# Binder substitutions against a Paracoccus Rap1a domain protein

The target is a Rap1a immunity protein domain-containing protein from Paracoccus.

Target sequence: MKRSLIILALSASPAVANPALETVCRDVAAVVYRGVEDGRSLHSFETGAEWAVGYIPTQPHSEERKMMLSAYMAGYAQGLIGGDSFATAADFFNTCISEGA

Starting minibinder sequence: MDLEEELRSLYPELDESEAVQAIVRQFARLFRARARDDDGEFDIDSPKGRRFKEASEKHPGLQVFYTLLREELAS

Co-folded model of the target and the binder:
């Protein structure tokens, strides 16, 4: 075990914040939010997908890239059926936090 | 790699990634919750339903979500 770089995580309860997870879930929610706005307004799907992949540096076909593209697609689909941008994004954020995704 | 090719090769419903599958399940859950909460169930033949179908014909990734929507409406 490497002693010099041990980062102690004291979080043991679901109520305690996980900063790294919060950042990921916030970014997913932001992409979902933009997707919903684009779908509601019938903005270009390709242009929005391009924005999404540029939002966070990711490698093509990586798990993170696929997650962000899928989040954008899901948001866009919710917008097409009239979903609310904030409510949809908040719901994705909360689920992401609770499931660790 | 070309983003267009990436989009054509991404099938969220079939992807092995748990993160992708979680997003697909979340989409389905949100739609079912909206349908349960209303007197105005989403009408697949409405102008919005037709727009969704048209978008899904242009973009394979959206076709998966359109299929999920139709399955939820049928259940």
């Amino acid at each position: 075990m490497k002693r010099s770089l041990i980062i102690l995580a004291l979080s043991a309860s679901p109520a305690v914040a996980n900063p790294a997870l919060e950042t990921v879930c916030r970014d997913v929610a932001a992409v979902v939010y933009r997707g919903v706005e684009d779908g509601r307004s019938l903005h270009s799907f390709e242009t929005g997908a391009e924005w999404a992949v540029g939002y966070i540096p990711t490698q093509p076909h990586s798990e993170e890239r696929k997650m962000m593209l899928s989040a954008y697609m899901a948001g866009y689909a919710q917008g097409l059926i009239g979903g609310d941008s904030f409510a949809t994004a908040a719901d994705f954020f909360n689920t992401c936090i609770s499931e660790g995704a | 790699m070309d983003l267009e090719e990436e989009l054509r090769s991404l099938y969220p419903e079939l992807d092995e990634s748990e993160a992708v599958q979680a997003i697909v399940r979340q989409f389905a859950r949100l739609f079912r919750a909206r349908a349960r909460d209303d007197d105005g169930e989403f009408d697949i033949d409405s102008p919005k339903g037709r727009r969704f179908k048209e978008a899904s014909e242009k973009h394979p990734g959206l076709q998966v979500f359109y299929t999920l929507l139709r399955e939820e409406l049928a259940s």

Every structure and binding outcome here is computed, not measured.

## 1. A22F

Q: A22, in the binder's second helix, only grazes target E99 and A101. Could A22F weaken the interaction?

A: Unlikely; it is predicted to strengthen it. F22 rests against target C96 and E99, and in the first helix, binder S9 gains a hydrogen bond to target H61. The larger ring probably covers surface that alanine can hardly reach. This mutant becomes the current lead.

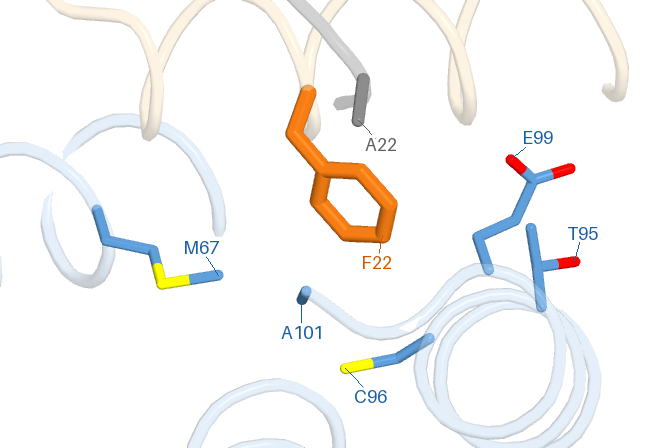
A22F beside target M67, T95, C96, E99 and A101, with the old side chain gray, the new one orange and target residues blue. Dashes in these pictures mark polar contacts in a single prediction; the description keeps to bonds found in a majority of the models.

## 2. L10P

Q: L10, in the binder's first helix, nestles among target V53, H61, K66 and L69. With L10P, is binding increased, decreased or unchanged?

A: Decreased, and sharply, in the prediction. P10 keeps no lasting contact with the target, and binder S9 loses its hydrogen bond to target H61. Proline lacks both leucine's reach and the backbone NH that helices rely on, so it probably disturbs the helix as well as the packing.

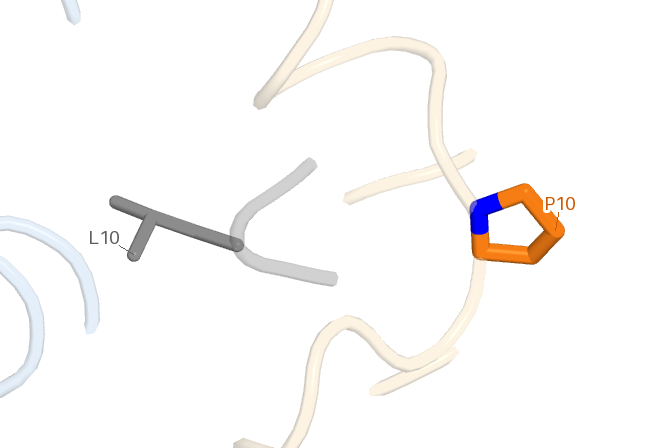
L10P, with the old binder overlaid on the new pose and no target residue near enough to draw.

## 3. R29L

Q: R29, in the binder's second helix, just brushes target T95. Is R29L something we would regret ordering?

A: Probably; predicted binding gets much worse. L29 has no stable partner on the target, and some distant contacts shift, with binder L10 leaving target V53 and H61. The local contacts do not explain so large a loss.

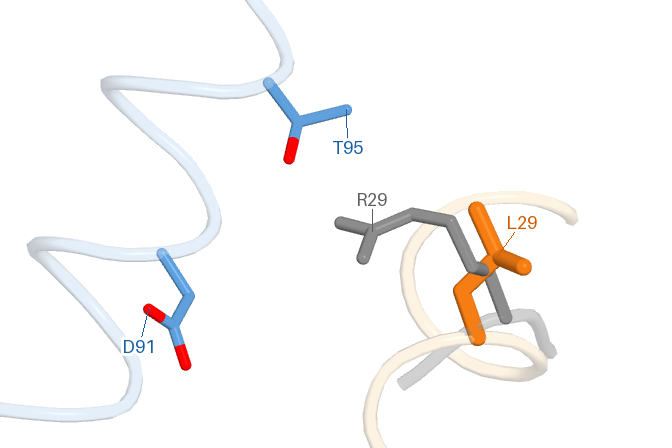
R29L, shown with target D91 and T95.

## 4. L62S

Q: L62, in the binder's fourth helix, sits against target F45, M73 and Y76. What does L62S do to binding?

A: It severely impairs modelled binding. S62 only skims target F45, and nearby binder H59 loses its hydrogen bond to target E46. A small polar side chain likely leaves this hydrophobic patch poorly covered.

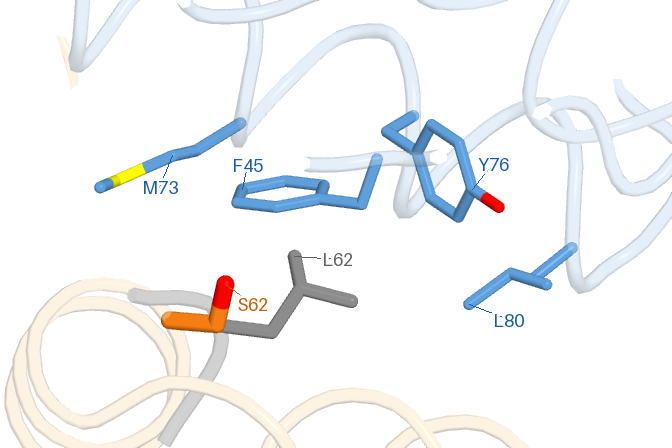
L62S, shown with target F45, M73, Y76 and L80.

## 5. F22Y

Q: The current lead's F22, in the second helix, contacts target C96 and E99. Could adding a hydroxyl through F22Y weaken the interaction?

A: Unlikely; binding is expected to stay similar. Y22 lies against target A101 instead, which suggests that having a large ring here matters more than its exact partners. The current lead keeps F22.

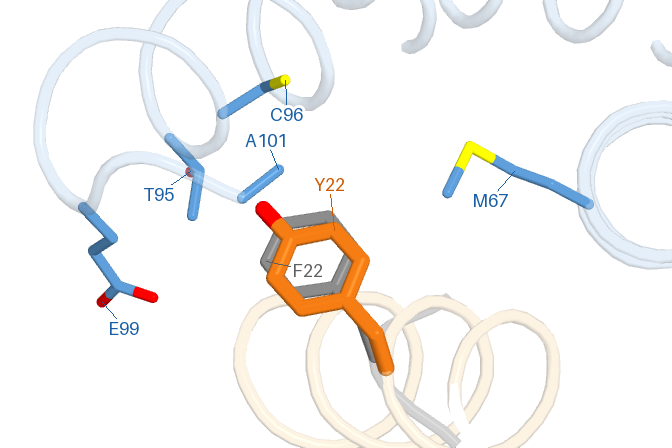
F22Y, shown with target M67, T95, C96, E99 and A101.

## 6. H59G

Q: H59, in the loop before the binder's fourth helix, leans on target F45 and hydrogen-bonds to target E46. How would you classify binding after H59G: increased, decreased or unchanged?

A: Decreased, by a large computed margin. G59 retains neither interaction. Histidine offers a flat ring and a hydrogen-bonding group together, and losing both is the likely cause. Glycine may also loosen the loop.

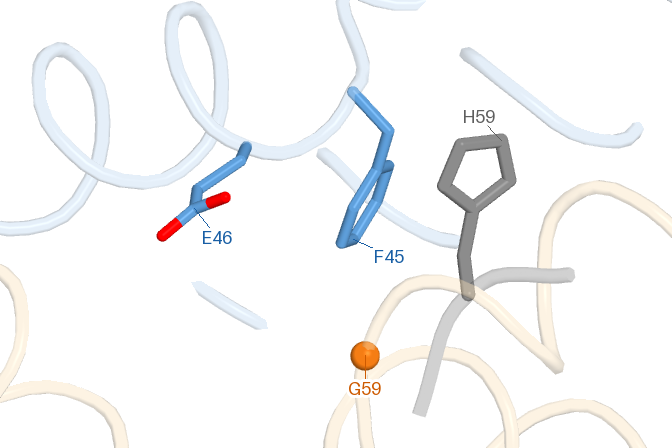
H59G, shown with target F45 and E46.

## 7. F27I

Q: F27, in the binder's second helix, lies across target A74, A77, Q78 and F92. Would we regret ordering F27I?

A: Probably; binding is predicted to be far worse. The mutant cannot be placed reliably on the target, so its contacts are unknown. One possibility is that the shorter, branched isoleucine cannot cover the target's two small alanines as a flat ring does.

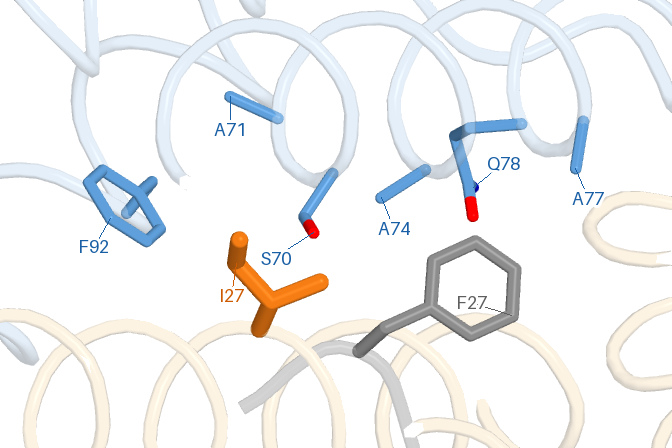
F27I, shown with target S70, A71, A74, A77, Q78 and F92.

## 8. E13Y

Q: E13, in the binder's first helix, touches target H61 and K66, with a hydrogen bond to the former and a salt bridge to the latter. How does E13Y affect binding?

A: It impairs predicted binding. Y13 still rests on target H61, but both polar interactions disappear. A neutral ring cannot pair with lysine's positive charge, and contacts gained elsewhere apparently fail to make up the difference.

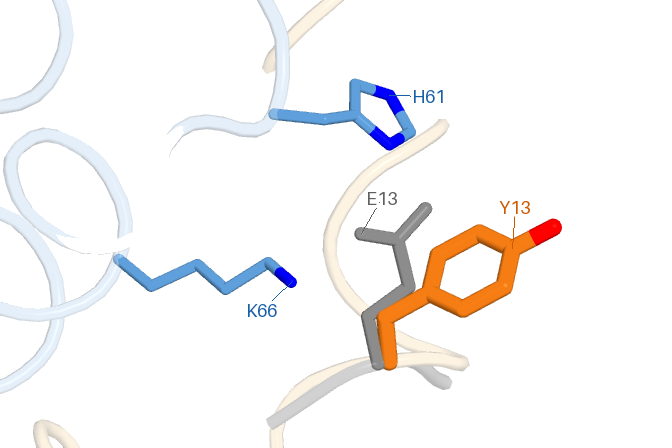
E13Y, shown with target H61 and K66.

## 9. G40D

Q: G40, in the loop between the binder's second and third helices, has no persistent contact with the target. Could G40D weaken the interaction?

A: Unlikely; modelled binding stays about the same. D40 does not engage the target either, so its charge presumably faces solvent. The substitution is not carried forward.

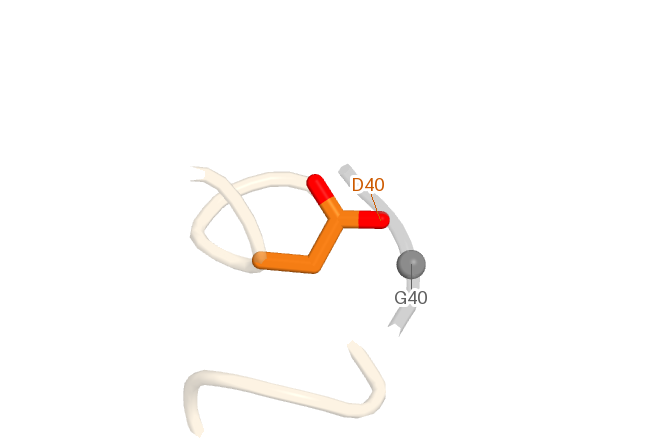
G40D, with the old binder overlaid on the new pose and no target residue near enough to draw.

## 10. F27Y

Q: Back in the second helix, binder F27 covers target A74, A77, Q78 and F92. Does F27Y leave binding increased, decreased or unchanged?

A: Increased, according to the prediction. Y27 keeps those partners and adds a hydrogen bond to target Q78. Tyrosine preserves the ring that isoleucine lacks, and its hydroxyl probably supplies the gain. This mutant, carrying A22F and F27Y, becomes the current lead.

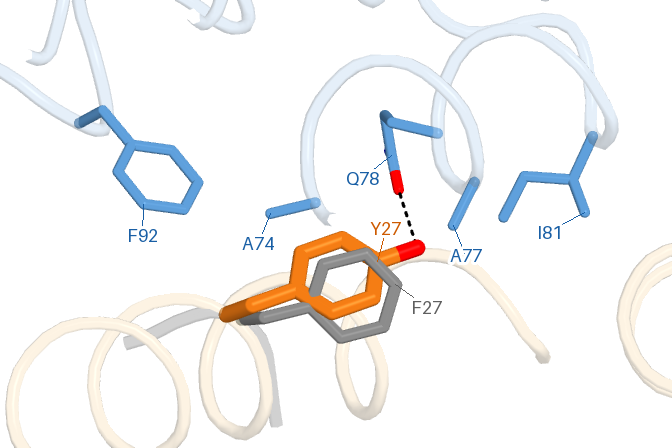
F27Y, shown with target A74, A77, Q78, I81 and F92.

## 11. Q26F

Q: Q26, also in the binder's second helix, meets target F92 and T95. As far as binding goes, is Q26F an order we would regret?

A: Probably; computed binding falls steeply. F26 keeps both partners and also reaches target T88 and D91, while binder L7 and L10 lose touch with target A49 and V53, respectively. The rigid ring may shift how the binder sits, so broader local contact need not mean a better overall fit.

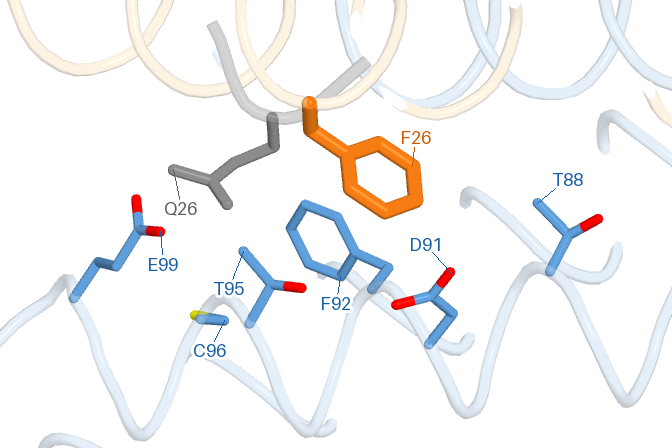
Q26F, shown with target T88, D91, F92, T95, C96 and E99.

## 12. Q26M

Q: The current lead still has Q26 against target F92 and T95. What does Q26M do to binding?

A: It leaves predicted binding essentially unchanged. M26 holds the same contacts and extends to target C96. Methionine and glutamine are both slender and flexible, unlike phenylalanine, so shape seems to count for more than polarity here. The current lead keeps Q26.

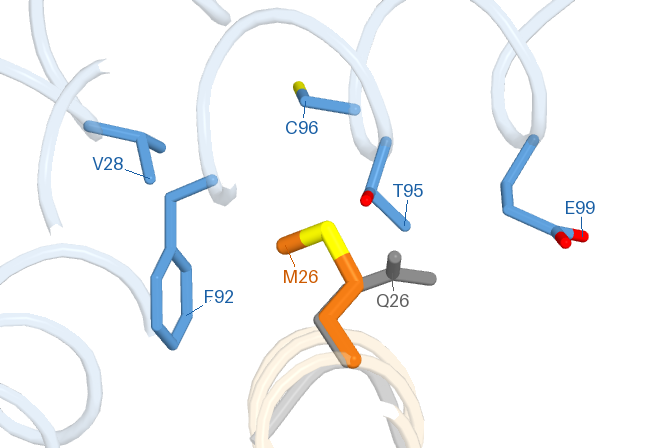
Q26M, shown with target V28, F92, T95, C96 and E99.

## 13. L62W

Q: Binder L62, in the fourth helix, fits against target F45, M73 and Y76. Could L62W weaken the interaction?

A: Yes, it is predicted to weaken it. W62 retains those contacts and adds target A77, so lost partners are not the explanation. Tryptophan may be too bulky to sit comfortably. Together with the larger loss for serine, this points to a site suited to a medium-sized hydrophobic residue.

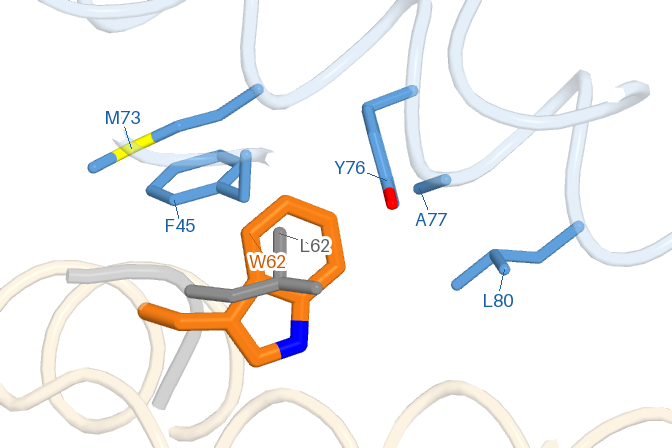
L62W, shown with target F45, M73, Y76, A77 and L80.

## 14. Y11M

Q: Y11, in the binder's first helix, rests on target M73. Would you class binding with Y11M as increased, decreased or unchanged?

A: Decreased, and greatly so in the model. M11 still touches target M73, so the contacts leave the drop unexplained. The ring may pack better against methionine's sulfur, or help support the binder's own fold.

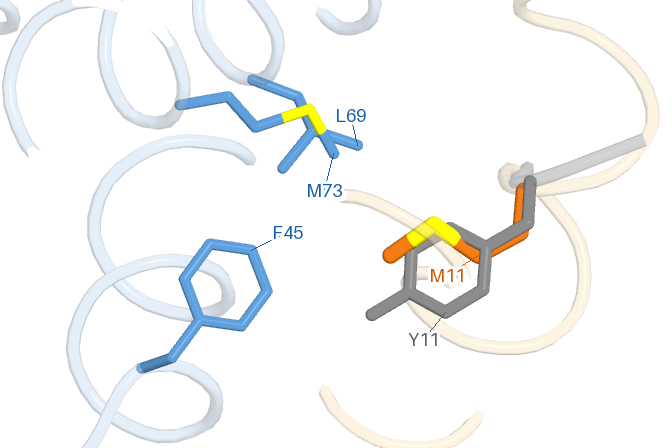
Y11M, shown with target F45, L69 and M73.

## 15. A19L

Q: A19, near the start of the binder's second helix, touches target M67. Would ordering A19L be cause for regret?

A: Probably; binding is expected to be much worse. L19 still meets target M67, and binder F42 gains contact with target I81, neither of which accounts for the loss. There may be too little room here for leucine.

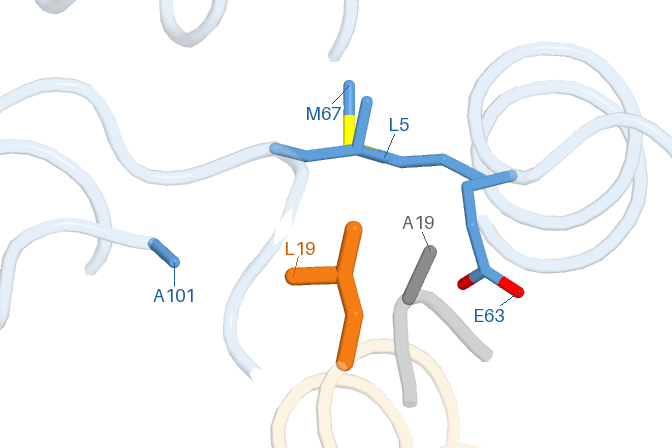
A19L, shown with target L5, E63, M67 and A101.

## 16. A55V

Q: A55, in the binder's third helix, touches target L80. What effect does A55V have on binding?

A: It greatly enhances predicted binding. V55 still meets target L80. Elsewhere, binder R34 now lies against target I81 and hydrogen-bonds to its backbone, and binder Y11 reaches target L69, although binder Y27 leaves target F92. Valine's extra methyl groups may fill space beside target L80 and seat the binder more snugly. This mutant becomes the current lead.

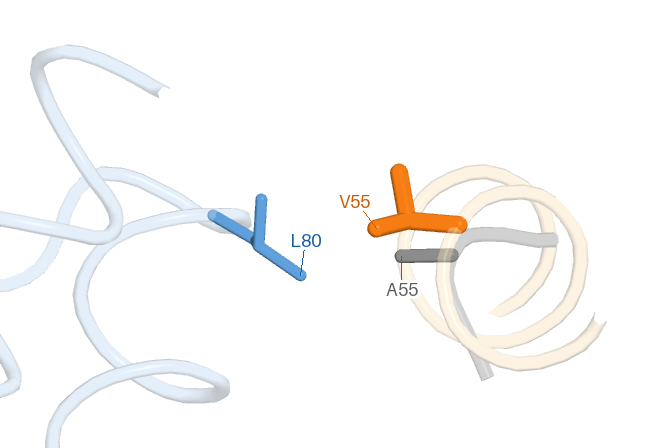
A55V, shown with target L80.

## What this target wants from a binder

The best design overall combines A22F, F27Y and A55V. It is predicted to bind far better than the starting design, with a confidently modelled interface.

Final sequence: MDLEEELRSLYPELDESEAVQFIVRQYARLFRARARDDDGEFDIDSPKGRRFKEVSEKHPGLQVFYTLLREELAS

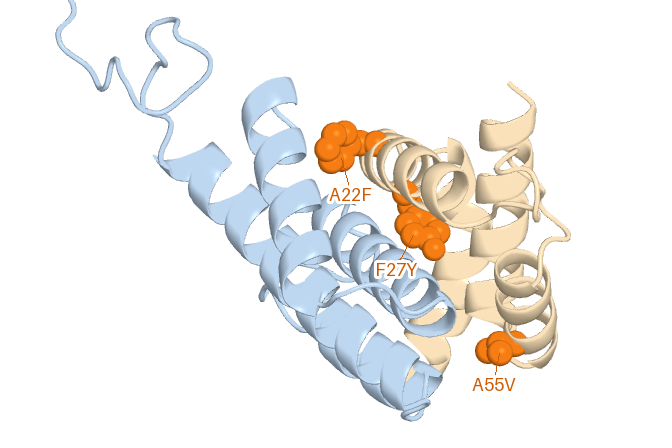
The whole final complex, with the target pale blue, the binder pale orange and the side chains changed by A22F, F27Y and A55V as orange spheres.

The predictions favor hydrophobic side chains sized to their sites. On the binder, that means leucine at 10 against target V53 and L69, leucine at 62 against target F45, M73 and Y76, valine at 55 against target L80, and a small alanine at 19 against target M67. Aromatic rings are favored at binder positions 11, 22 and 27: tyrosine at 11, phenylalanine or tyrosine at 22, and tyrosine at 27, where it hydrogen-bonds to target Q78. Binder position 26 suits a flexible glutamine or methionine.

The predictions also favor keeping binder E13 paired with target H61 and K66, and binder H59 with target F45 and E46. Arginine is preferred to leucine at binder position 29, although it scarcely reaches the target.

The binder substitutions they advise against are proline at 10, extra bulk at 19, large rings at 26 or 62, loss of the ring at 11 or 27, a neutral ring at 13, and very small residues at 59 or 62.